# Reshaping a minibinder against a calponin-homology domain

The target was a calponin-homology (CH) domain-containing protein from Rhabditida nematodes, and the sequence used may be just one domain of it. The site was a surface of helices and loops, mixing hydrophobic side chains with charged ones. Every structure and outcome here was computed, and nothing was measured.

Target sequence: MAARTNMFKQMDRVNSSTSPRLMNPNSIKDALLRWVQSRIQGYPNVNVTNFSSSWADGMAFCALIHRFAPDAFDFNKLDAKNRRQNFELAFRVAEEHGICPLLEVDDMILMGDRPDWKCVFTYVQCFYKQFRDHP

Starting 76-residue binder: QKKEKFSAFYVYVRKKASPGGKYDLAVIFYSPYKIRAFLIGKNKSIEYRAKTLEEVKEFLKKQGIEAEFVELPDEE

The two are predicted to dock like this:
Amino acid sequence: MAARTNMFKQMDRVNSSTSPRLMNPNSIKDALLRWVQSRIQGYPNVNVTNFSSSWADGMAFCALIHRFAPDAFDFNKLDAKNRRQNFELAFRVAEEHGICPLLEVDDMILMGDRPDWKCVFTYVQCFYKQFRDHP
Amino acid sequence: QKKEKFSAFYVYVRKKASPGGKYDLAVIFYSPYKIRAFLIGKNKSIEYRAKTLEEVKEFLKKQGIEAEFVELPDEE
């Protein structure tokens, strides 16, 4: 692997330049996963362990954007069964907050229970880019 | 590369090849229905929709972007 994309260089800055894990291809993915987990700590019934099935019902996207835009909607009124509605809400609010709309709702629905991890990972990096300096 | 699968890969954009350094990253999503290319900069992004990868390559060339296509692995 060519080692350093532009977005991965930005993440290296957040995770400390001296960490041995940031030199491995998988360490960038692990760092983003840890960032997500830290930011959505406390959101009920949301357990992110990967960039595929954990995102299939849209609740993780809702939790992530709500963490940075808590007045945009009431997270506690959401239902994991309402996948399309969850994606529509999360992606709309994310775009309103400057996040490039890389994923479309129809694509997530079509991908089903195991969405392509590369698509999810790439889109979540845009959340990191936008909110990396947020408390 | 198969058009039948969802896939994404980064296009590393060299700063010298991007006019004025406006864009840091180009991302291409493949899906069964479309190919979408994004130029992602510091403060803005541009989406280009295409039917083929060759159309995306021509778009990047017209934007003055010299790109290396780096594909992420299929397995997480």
């Amino acid at each position: 692997m060519a080692a350093r994309t532009n977005m991965f260089k930005q993440m290296d800055r957040v995770n400390s330049s001296t960490s041995p894990r940031l030199m491995n291809p998988n360490s960038i993915k692990d760092a983003l996963l840890r960032w997500v987990q830290s930011r959505i700590q406390g959101y009920p019934n949301v357990n992110v362990t990967n960039f595929s099935s954990s995102w299939a019902d849209g609740m993780a996207f809702c939790a992530l954007i709500h963490r940075f835009a808590p007045d945009a909607f009431d997270f506690n009124k959401l239902d994991a069964k309402n996948r399309r509605q969850n994606f529509e809400l999360a992606f709309r609010v994310a775009e309103e907050h400057g996040i490039c709309p890389l994923l479309e709702v129809d694509d997530m629905i079509l991908m089903g229970d195991r969405p392509d991890w590369k698509c999810v990972f790439t889109y979540v990096q845009c959340f990191y880019k936008q909110f990396r300096d947020h408390p | 590369q198969k058009k039948e699968k969802f896939s994404a890969f980064y296009v590393y954009v060299r700063k010298k090849a991007s006019p004025g350094g406006k864009y840091d990253l180009a991302v291409i999503f493949y899906s069964p229905y479309k190919i979408r290319a994004f130029l992602i900069g510091k403060n803005k992004s541009i989406e280009y929709r295409a039917k083929t990868l060759e159309e995306v390559k021509e778009f990047l060339k017209k934007q003055g972007i010299e790109a290396e296509f780096v594909e992420l692995p299929d397995e997480e």

The binder laid its β-strands across the target's Cys100–Glu104 loop and the helix running from Trp117 to Gln130, with its C-terminal tail beside the target's Trp117. Each mutant was made from the best design so far and compared with it. Mutated residues are always the binder's, and the partners they touch are the target's.

## 1. Phe6Gln + Arg36Leu + Leu72Lys

Phe6, in the N-terminal loop, lay against the target's Asp107, Leu110, Met111 and Asp116. Arg36, on strand 3, hydrogen-bonded to the backbone of Pro101 and Leu102 and formed a salt bridge with Glu104. Leu72, in the tail, touched Trp117, Lys118 and Phe121.

The predicted effect was negative, and the mutant could not be placed reliably. Making hydrophobic contacts polar while removing arginine's hydrogen bonds probably cost too much, though no single mutation can be blamed.

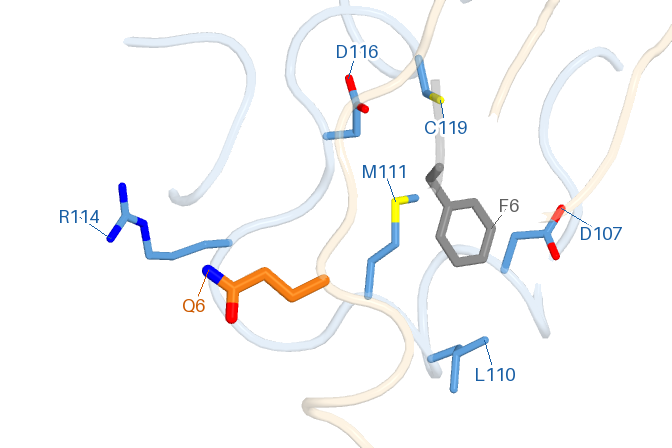
Phe6Gln laid onto the earlier pose near target Asp107, Leu110, Met111 and Asp116, with the old side chain gray, the new one orange and target residues blue. Each close-up shows one of several predicted models, with close polar atoms joined by dashes; a bond that most other predictions lack is treated as absent in the text.

## 2. Phe38Tyr + Gly41Asp + Pro73Glu

On strand 3, Phe38 covered the target's Cys100, Pro101 and Leu102, and Gly41 grazed Lys129. Pro73 rested on Trp117 and made a backbone hydrogen bond to it.

This mutant came out behind in the prediction, without a dependable pose. A hydroxyl on a hydrophobic patch or a loosened tail might explain that.

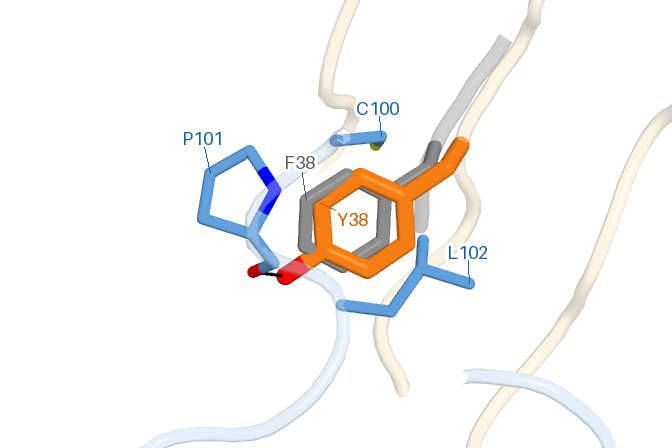
Phe38Tyr beside target Cys100, Pro101 and Leu102.

## 3. Leu25Met + Tyr33Lys + Ser45Tyr

Leu25, on strand 2, had no lasting partner. The loop residue Tyr33 touched the target's Leu110, and Ser45, on strand 4, touched Cys100.

The modelled interaction got stronger, making this the best design so far. Tyr45 covered both Cys100 and Pro101, Met25 brushed Cys126, and Lys33 gave up the Leu110 contact. Aromatic rings sit well against proline, so Tyr45 was the likeliest contributor.

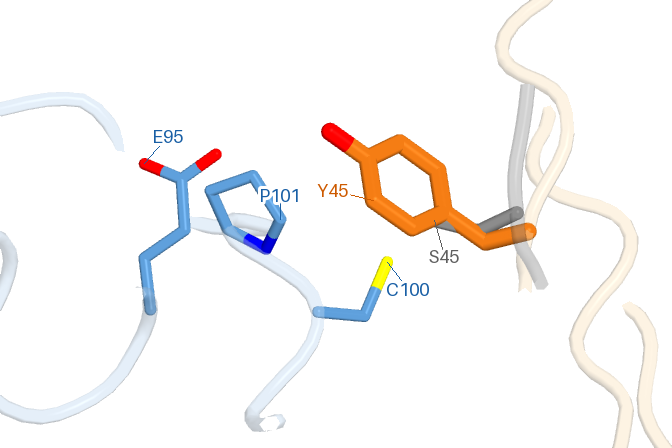
Ser45Tyr with target Glu95, Cys100 and Pro101.

## 4. Arg14Thr + Tyr45Leu

Arg14, on strand 1, made no consistent contact, while Tyr45 lay over the target's Cys100 and Pro101.

The modelled interaction weakened, and the binder's placement became uncertain. Leucine may fit this loop less well than a flat ring, although Thr14 could have acted indirectly.

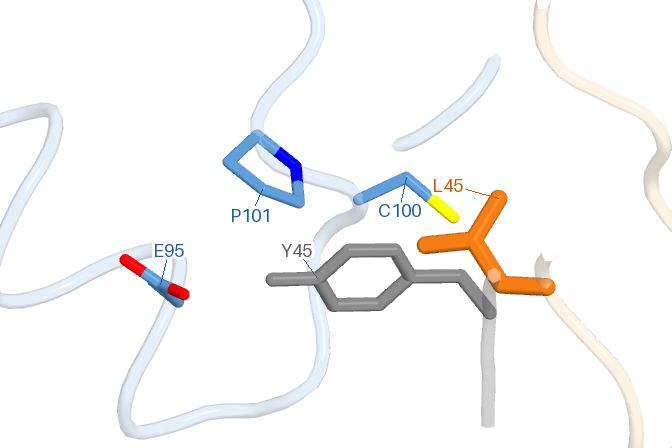
Tyr45Leu with target Glu95, Cys100 and Pro101.

## 5. Ala8Val + Phe29Ile

Ala8, on strand 1, faced the target's Lys118 and Cys119. Phe29, on strand 2, reached Leu102, Leu103, Cys119 and Thr122.

The pair came out ahead in the prediction and was carried forward. Val8 kept alanine's partners, Ile29 touched only Leu102, and the binder's Phe6 now reached Cys119. Both new residues are β-branched and suit strands, and redistributing the bulk may have let the sheet sit better.

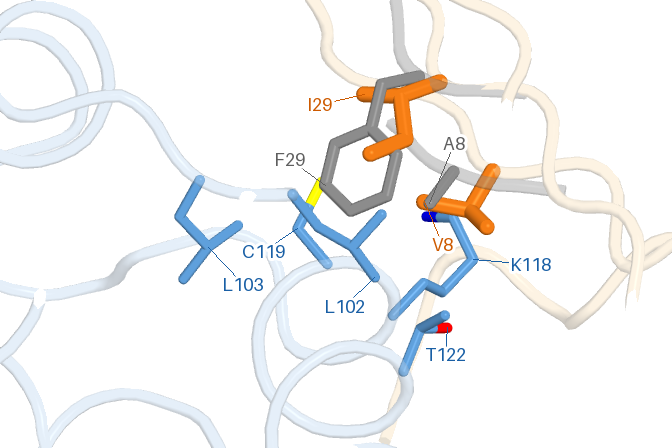
Ala8Val and Phe29Ile among target Leu102, Leu103, Lys118, Cys119 and Thr122.

## 6. Val8Leu + Phe38Met + Glu76Pro

Val8 sat against the target's Lys118 and Cys119, Phe38 against Cys100 and Leu102, and the terminal Glu76 against Lys29 and Trp117.

The predicted effect was strongly negative, and the pose moved. Leu8 additionally reached Thr122, but Met38 lost Cys100 and Pro76 disengaged. The binder's Phe6 also left Cys119, suggesting that leucine crowded the helix.

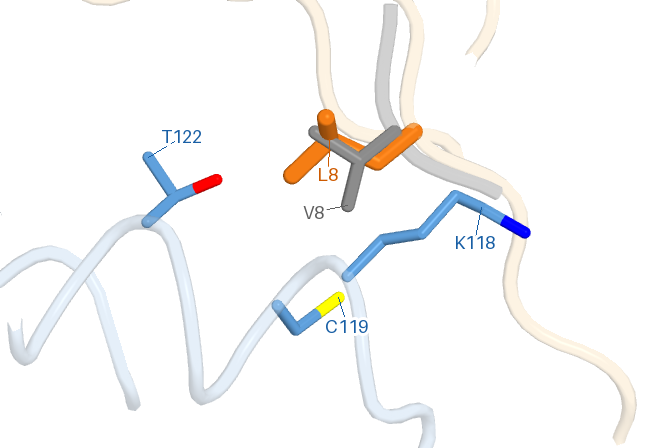
Val8Leu beside target Lys118, Cys119 and Thr122.

## 7. Arg36Val + Asp74Glu

Arg36 held the target's Pro101–Leu102 backbone and Glu104. In the tail, Asp74 made a backbone hydrogen bond to Trp117 and a salt bridge with Lys118.

The modelled interaction became much weaker. Val36 made no lasting contact, while Glu74 kept its partners but approached the like-charged Asp116. Losing arginine's polar network was probably the larger cost, with repulsion perhaps adding to it.

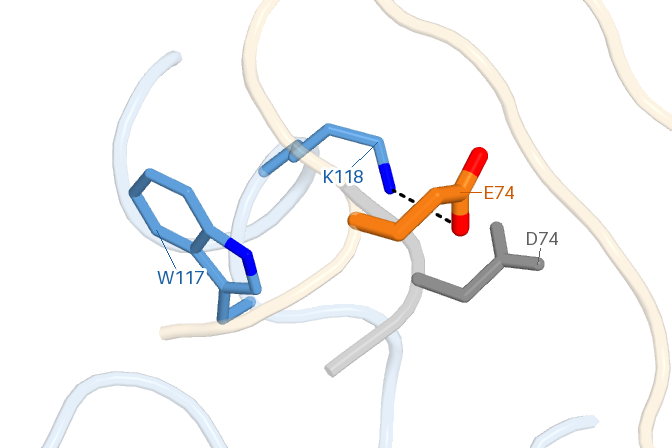
Asp74Glu beside target Trp117 and Lys118.

## 8. Val27Gln + Arg36Lys

Val27, on strand 2, touched the target's Thr122. Arg36, besides its polar bonds, lay along Glu104.

The mutant fell behind in the prediction, in a shifted pose. Lys36 preserved the hydrogen bonds and salt bridge but not the packing against Glu104, and Gln27 touched Leu102 and Thr122. Either arginine's shape mattered beyond its charge, or an amide suited that largely hydrophobic spot poorly.

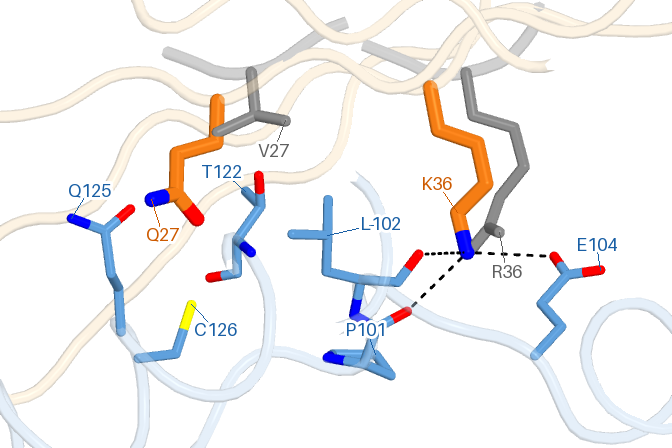
Val27Gln and Arg36Lys near target Pro101, Leu102, Glu104 and Thr122.

## 9. Ile40Leu + Leu72Pro + Glu75Lys

Ile40, on strand 3, touched the target's Cys100. Leu72 spanned Trp117, Lys118 and Phe121, and Glu75 skimmed Trp117.

Together these had a negative predicted effect. Leu40 and Lys75 kept the old contacts, but Pro72 retained only Lys118, and the binder's Pro73 and Asp74 lost their backbone hydrogen bonds to Trp117. Proline probably bent the tail out of position.

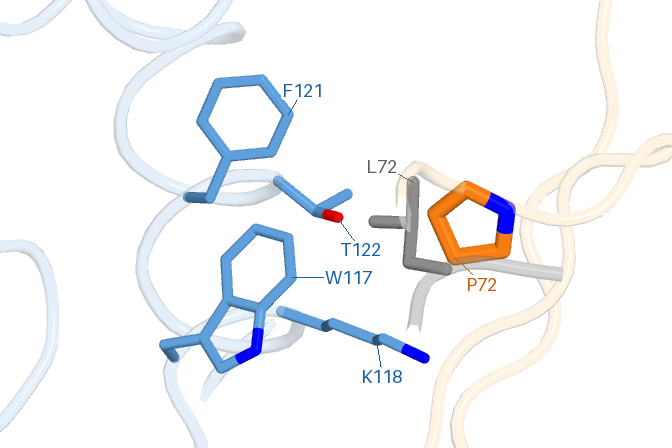
Leu72Pro near target Trp117, Lys118 and Phe121.

## 10. Phe6Thr + Phe38Tyr + Ile40Leu

Phe6 contacted the target's Asp107, Met111, Asp116 and Cys119. Phe38 lay on Cys100 and Leu102, and Ile40 on Cys100.

Here the modelled interaction got weaker and the binder shifted. Thr6 gained a backbone hydrogen bond to Lys118 but lost Asp107 and Met111, and the binder's Arg36 lost its bond to Pro101. Tyr38 and Leu40 kept their partners, pointing tentatively to the missing ring at position 6.

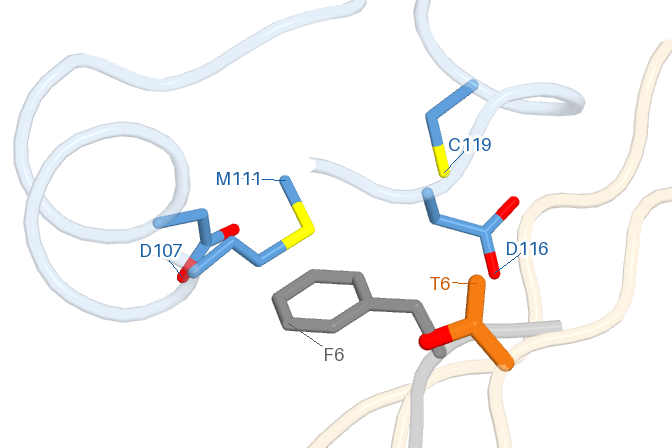
Phe6Thr among target Asp107, Met111, Asp116 and Cys119.

## 11. Lys42Tyr + Glu68Lys

Lys42, in a loop, only grazed the target's Lys129. Glu68, on strand 5, had no regular partner.

The prediction was essentially unchanged, and the mutations were not kept. Tyr42 merely brushed Gln130 and Lys68 stayed free, so both positions seemed peripheral.

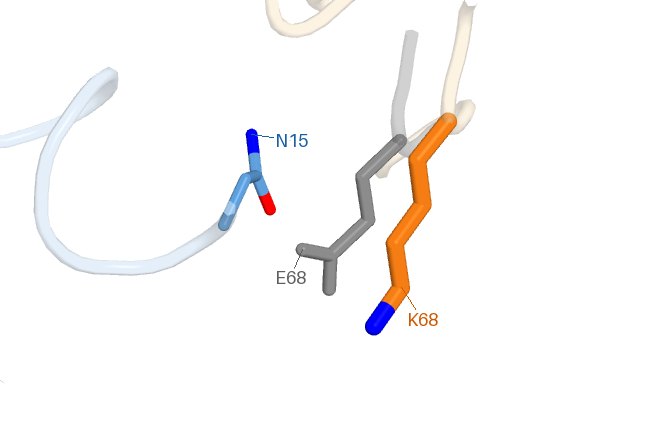
Glu68Lys with target Asn15.

## 12. Lys42Glu + Tyr45Thr + Leu72Arg

Lys42 skimmed the target's Lys129, Tyr45 covered Cys100 and Pro101, and Leu72 lay against Trp117, Lys118 and Phe121.

This mutant came out far behind in the prediction, with no trustworthy pose. Threonine removed the ring from position 45, and arginine would bring positive charge next to Lys118. Either could plausibly have hurt.

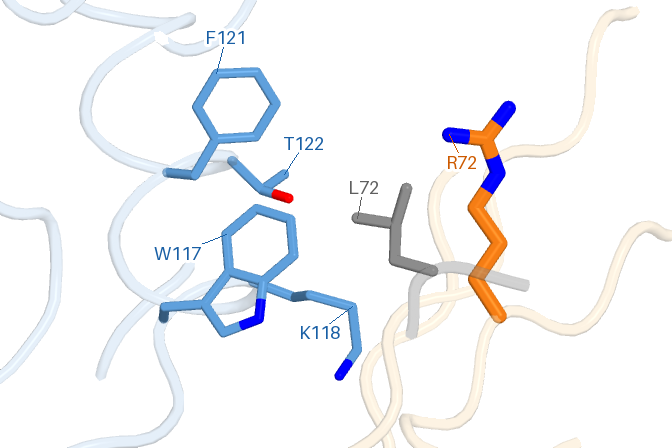
Leu72Arg near target Trp117, Lys118 and Phe121.

## 13. Val8Leu + Glu76Asp

Val8 touched the target's Lys118 and Cys119, and Glu76 touched Lys29 and Trp117.

The predicted effect was negative. Asp76 kept Trp117 and gained a salt bridge with Lys29, while Leu8 kept valine's partners. As in mutant 6, however, the binder's Phe6 lost Cys119, supporting the inference that leucine was too large for position 8.

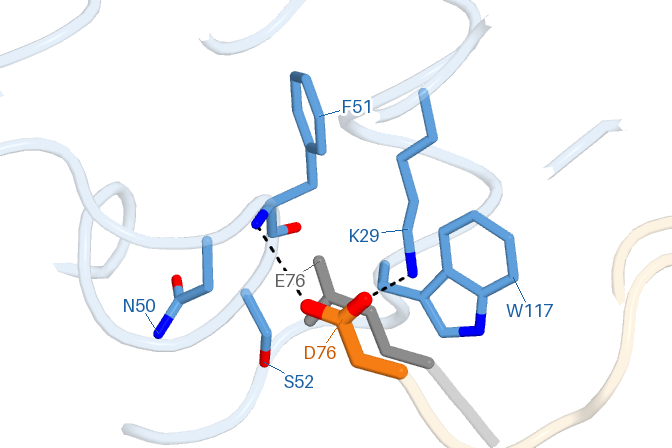
Glu76Asp near target Lys29, Asn50, Phe51 and Trp117.

## 14. Met25Ile + Tyr45Ser + Pro73Glu

Met25 now touched the target's Phe8, Tyr45 lay on Cys100 and Pro101, and Pro73 rested on and hydrogen-bonded to Trp117.

The modelled interaction weakened. Ile25 lost contact, Ser45 lost Pro101, and Glu73 only brushed Trp117 and Lys118. The binder's Asp74 also lost its bond to Trp117 and neared Asp116, suggesting that proline had held the tail in shape.

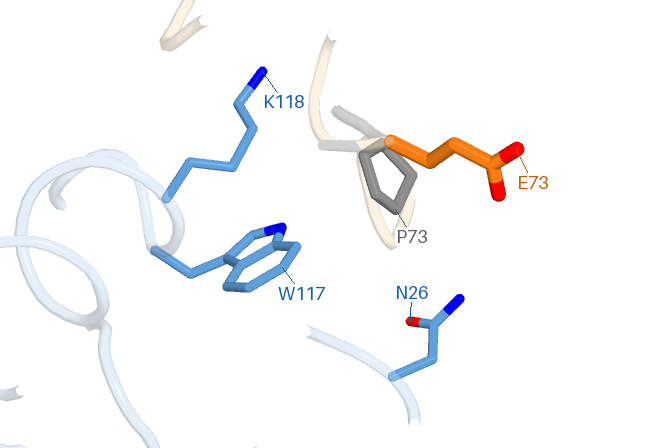
Pro73Glu near target Asn26, Trp117 and Lys118.

## 15. Lys2Ser + Glu4Leu + Tyr23Trp

All three were loop residues, and none touched the target consistently.

The predicted effect was positive, and this became the best design so far. Ser2 and Trp23 remained free, but Leu4 settled against the target's Asp107, Leu110 and Met111. In the shifted pose, the binder's Phe6 made backbone hydrogen bonds to Asp116 and Lys118. The likeliest reason was that leucine covered a hydrophobic patch where glutamate would have faced an aspartate.

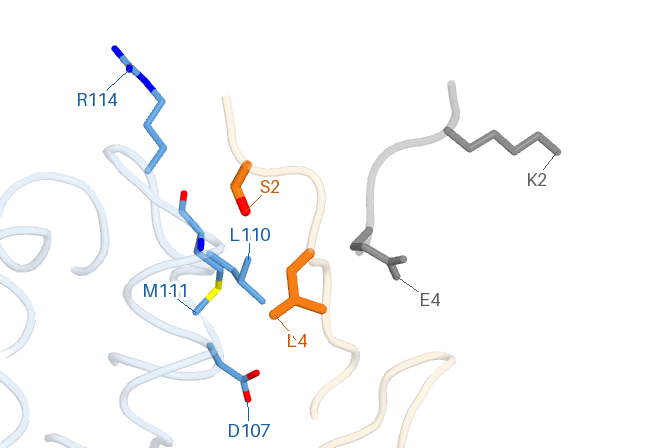
Glu4Leu and Lys2Ser with target Asp107, Leu110, Met111 and Arg114.

## 16. Ser2Arg + Tyr10Phe + Leu72Tyr

Ser2 was free. Tyr10, on strand 1, touched and hydrogen-bonded to the target's Thr122 and Gln125, and Leu72 contacted Lys118 and Phe121.

The mutant came out behind in the prediction, and the pose changed. Phe10 left both partners for Met7, Tyr72 exchanged Phe121 for Pro25 and Trp117, and Arg2 stayed free. The binder's Leu4 also lost Asp107 and Met111. Tyrosine's hydroxyl at position 10 may have kept the sheet aligned with the helix.

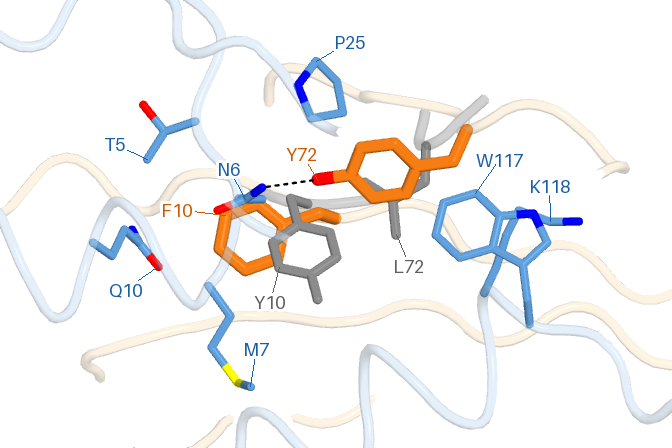
Tyr10Phe and Leu72Tyr with target Met7, Pro25, Trp117 and Lys118.

## 17. Ser7Arg + Ala17Ser

Ser7, on strand 1, grazed the target's Lys118, and the loop residue Ala17 had no stable partner.

The modelled interaction got stronger, so both mutations were kept. The contacts did not explain why. Arg7 still only grazed Lys118, Ser17 stayed free, and some contacts disappeared, including that of the binder's Ile29 with Leu102.

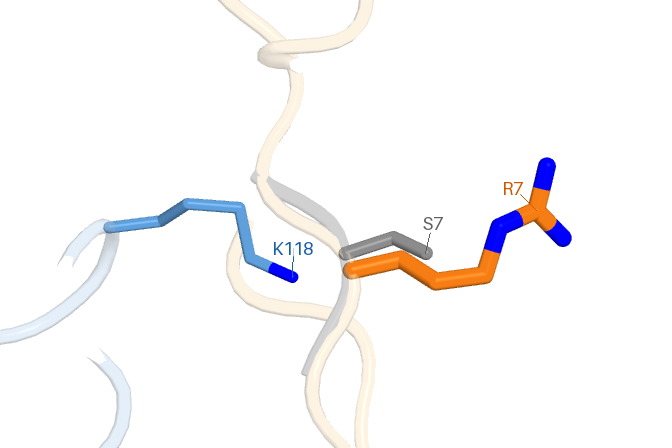
Ser7Arg beside target Lys118.

## 18. Arg14Lys + Glu76Gln

Arg14 had no persistent partner, and Glu76 touched the target's Trp117.

The predicted effect was about neutral, and the pair was not kept. Lys14 stayed free, Gln76 let go of Trp117, and the binder's Arg36 lost its salt bridge with Glu104. Those contacts apparently mattered little on their own.

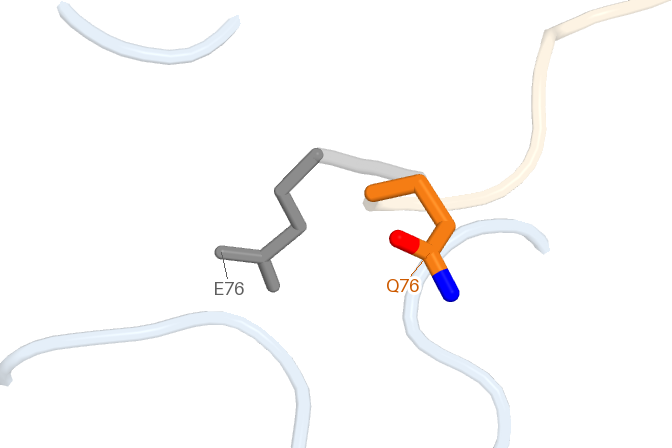
Glu76Gln with the old binder laid onto the new pose, and no target residue close enough to draw.

## What this target wants from a binder

The best design overall was mutant 17, which also carried the mutations of mutants 3, 5 and 15. It came out far ahead of the start in the prediction, with a confidently modelled interface.

Final sequence: QSKLKFRVFYVYVRKKSSPGGKWDMAVIIYSPKKIRAFLIGKNKYIEYRAKTLEEVKEFLKKQGIEAEFVELPDEE

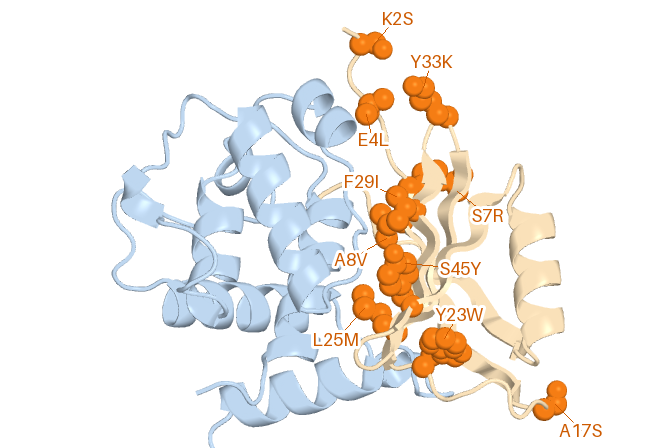
The final complex, with the target pale blue, the binder pale orange and side chains that differ from the start as orange spheres.

Since mutations always came in groups, each positional preference is an inference. The predictions favored hydrophobic cover for the target's Leu110–Met111 patch, supplied by binder Leu4 and Phe6. Along the target helix, they favored compact valines at binder positions 8 and 27, and a tyrosine at 10 to hydrogen-bond with Thr122 and Gln125.

At the target's Cys100–Glu104 loop, they favored arginine at binder position 36 to reach the backbone and Glu104, with hydrophobic Phe38 and Ile40 alongside. Binder Tyr45 added a ring over Pro101 and, in the final model, a hydrogen bond to Glu95. In the tail, they favored Leu72, Pro73 and Asp74, which presented the backbone to the target's Trp117 and an acid to its Lys118.

The predictions argued against small polar residues at binder position 6, leucine at 8, and losing the hydroxyl at 10, the arginine at 36 or the ring at 45. They also disfavored a positive charge or proline at 72, and glutamate at 73 or 74, in a tail that runs close to the target's Asp116.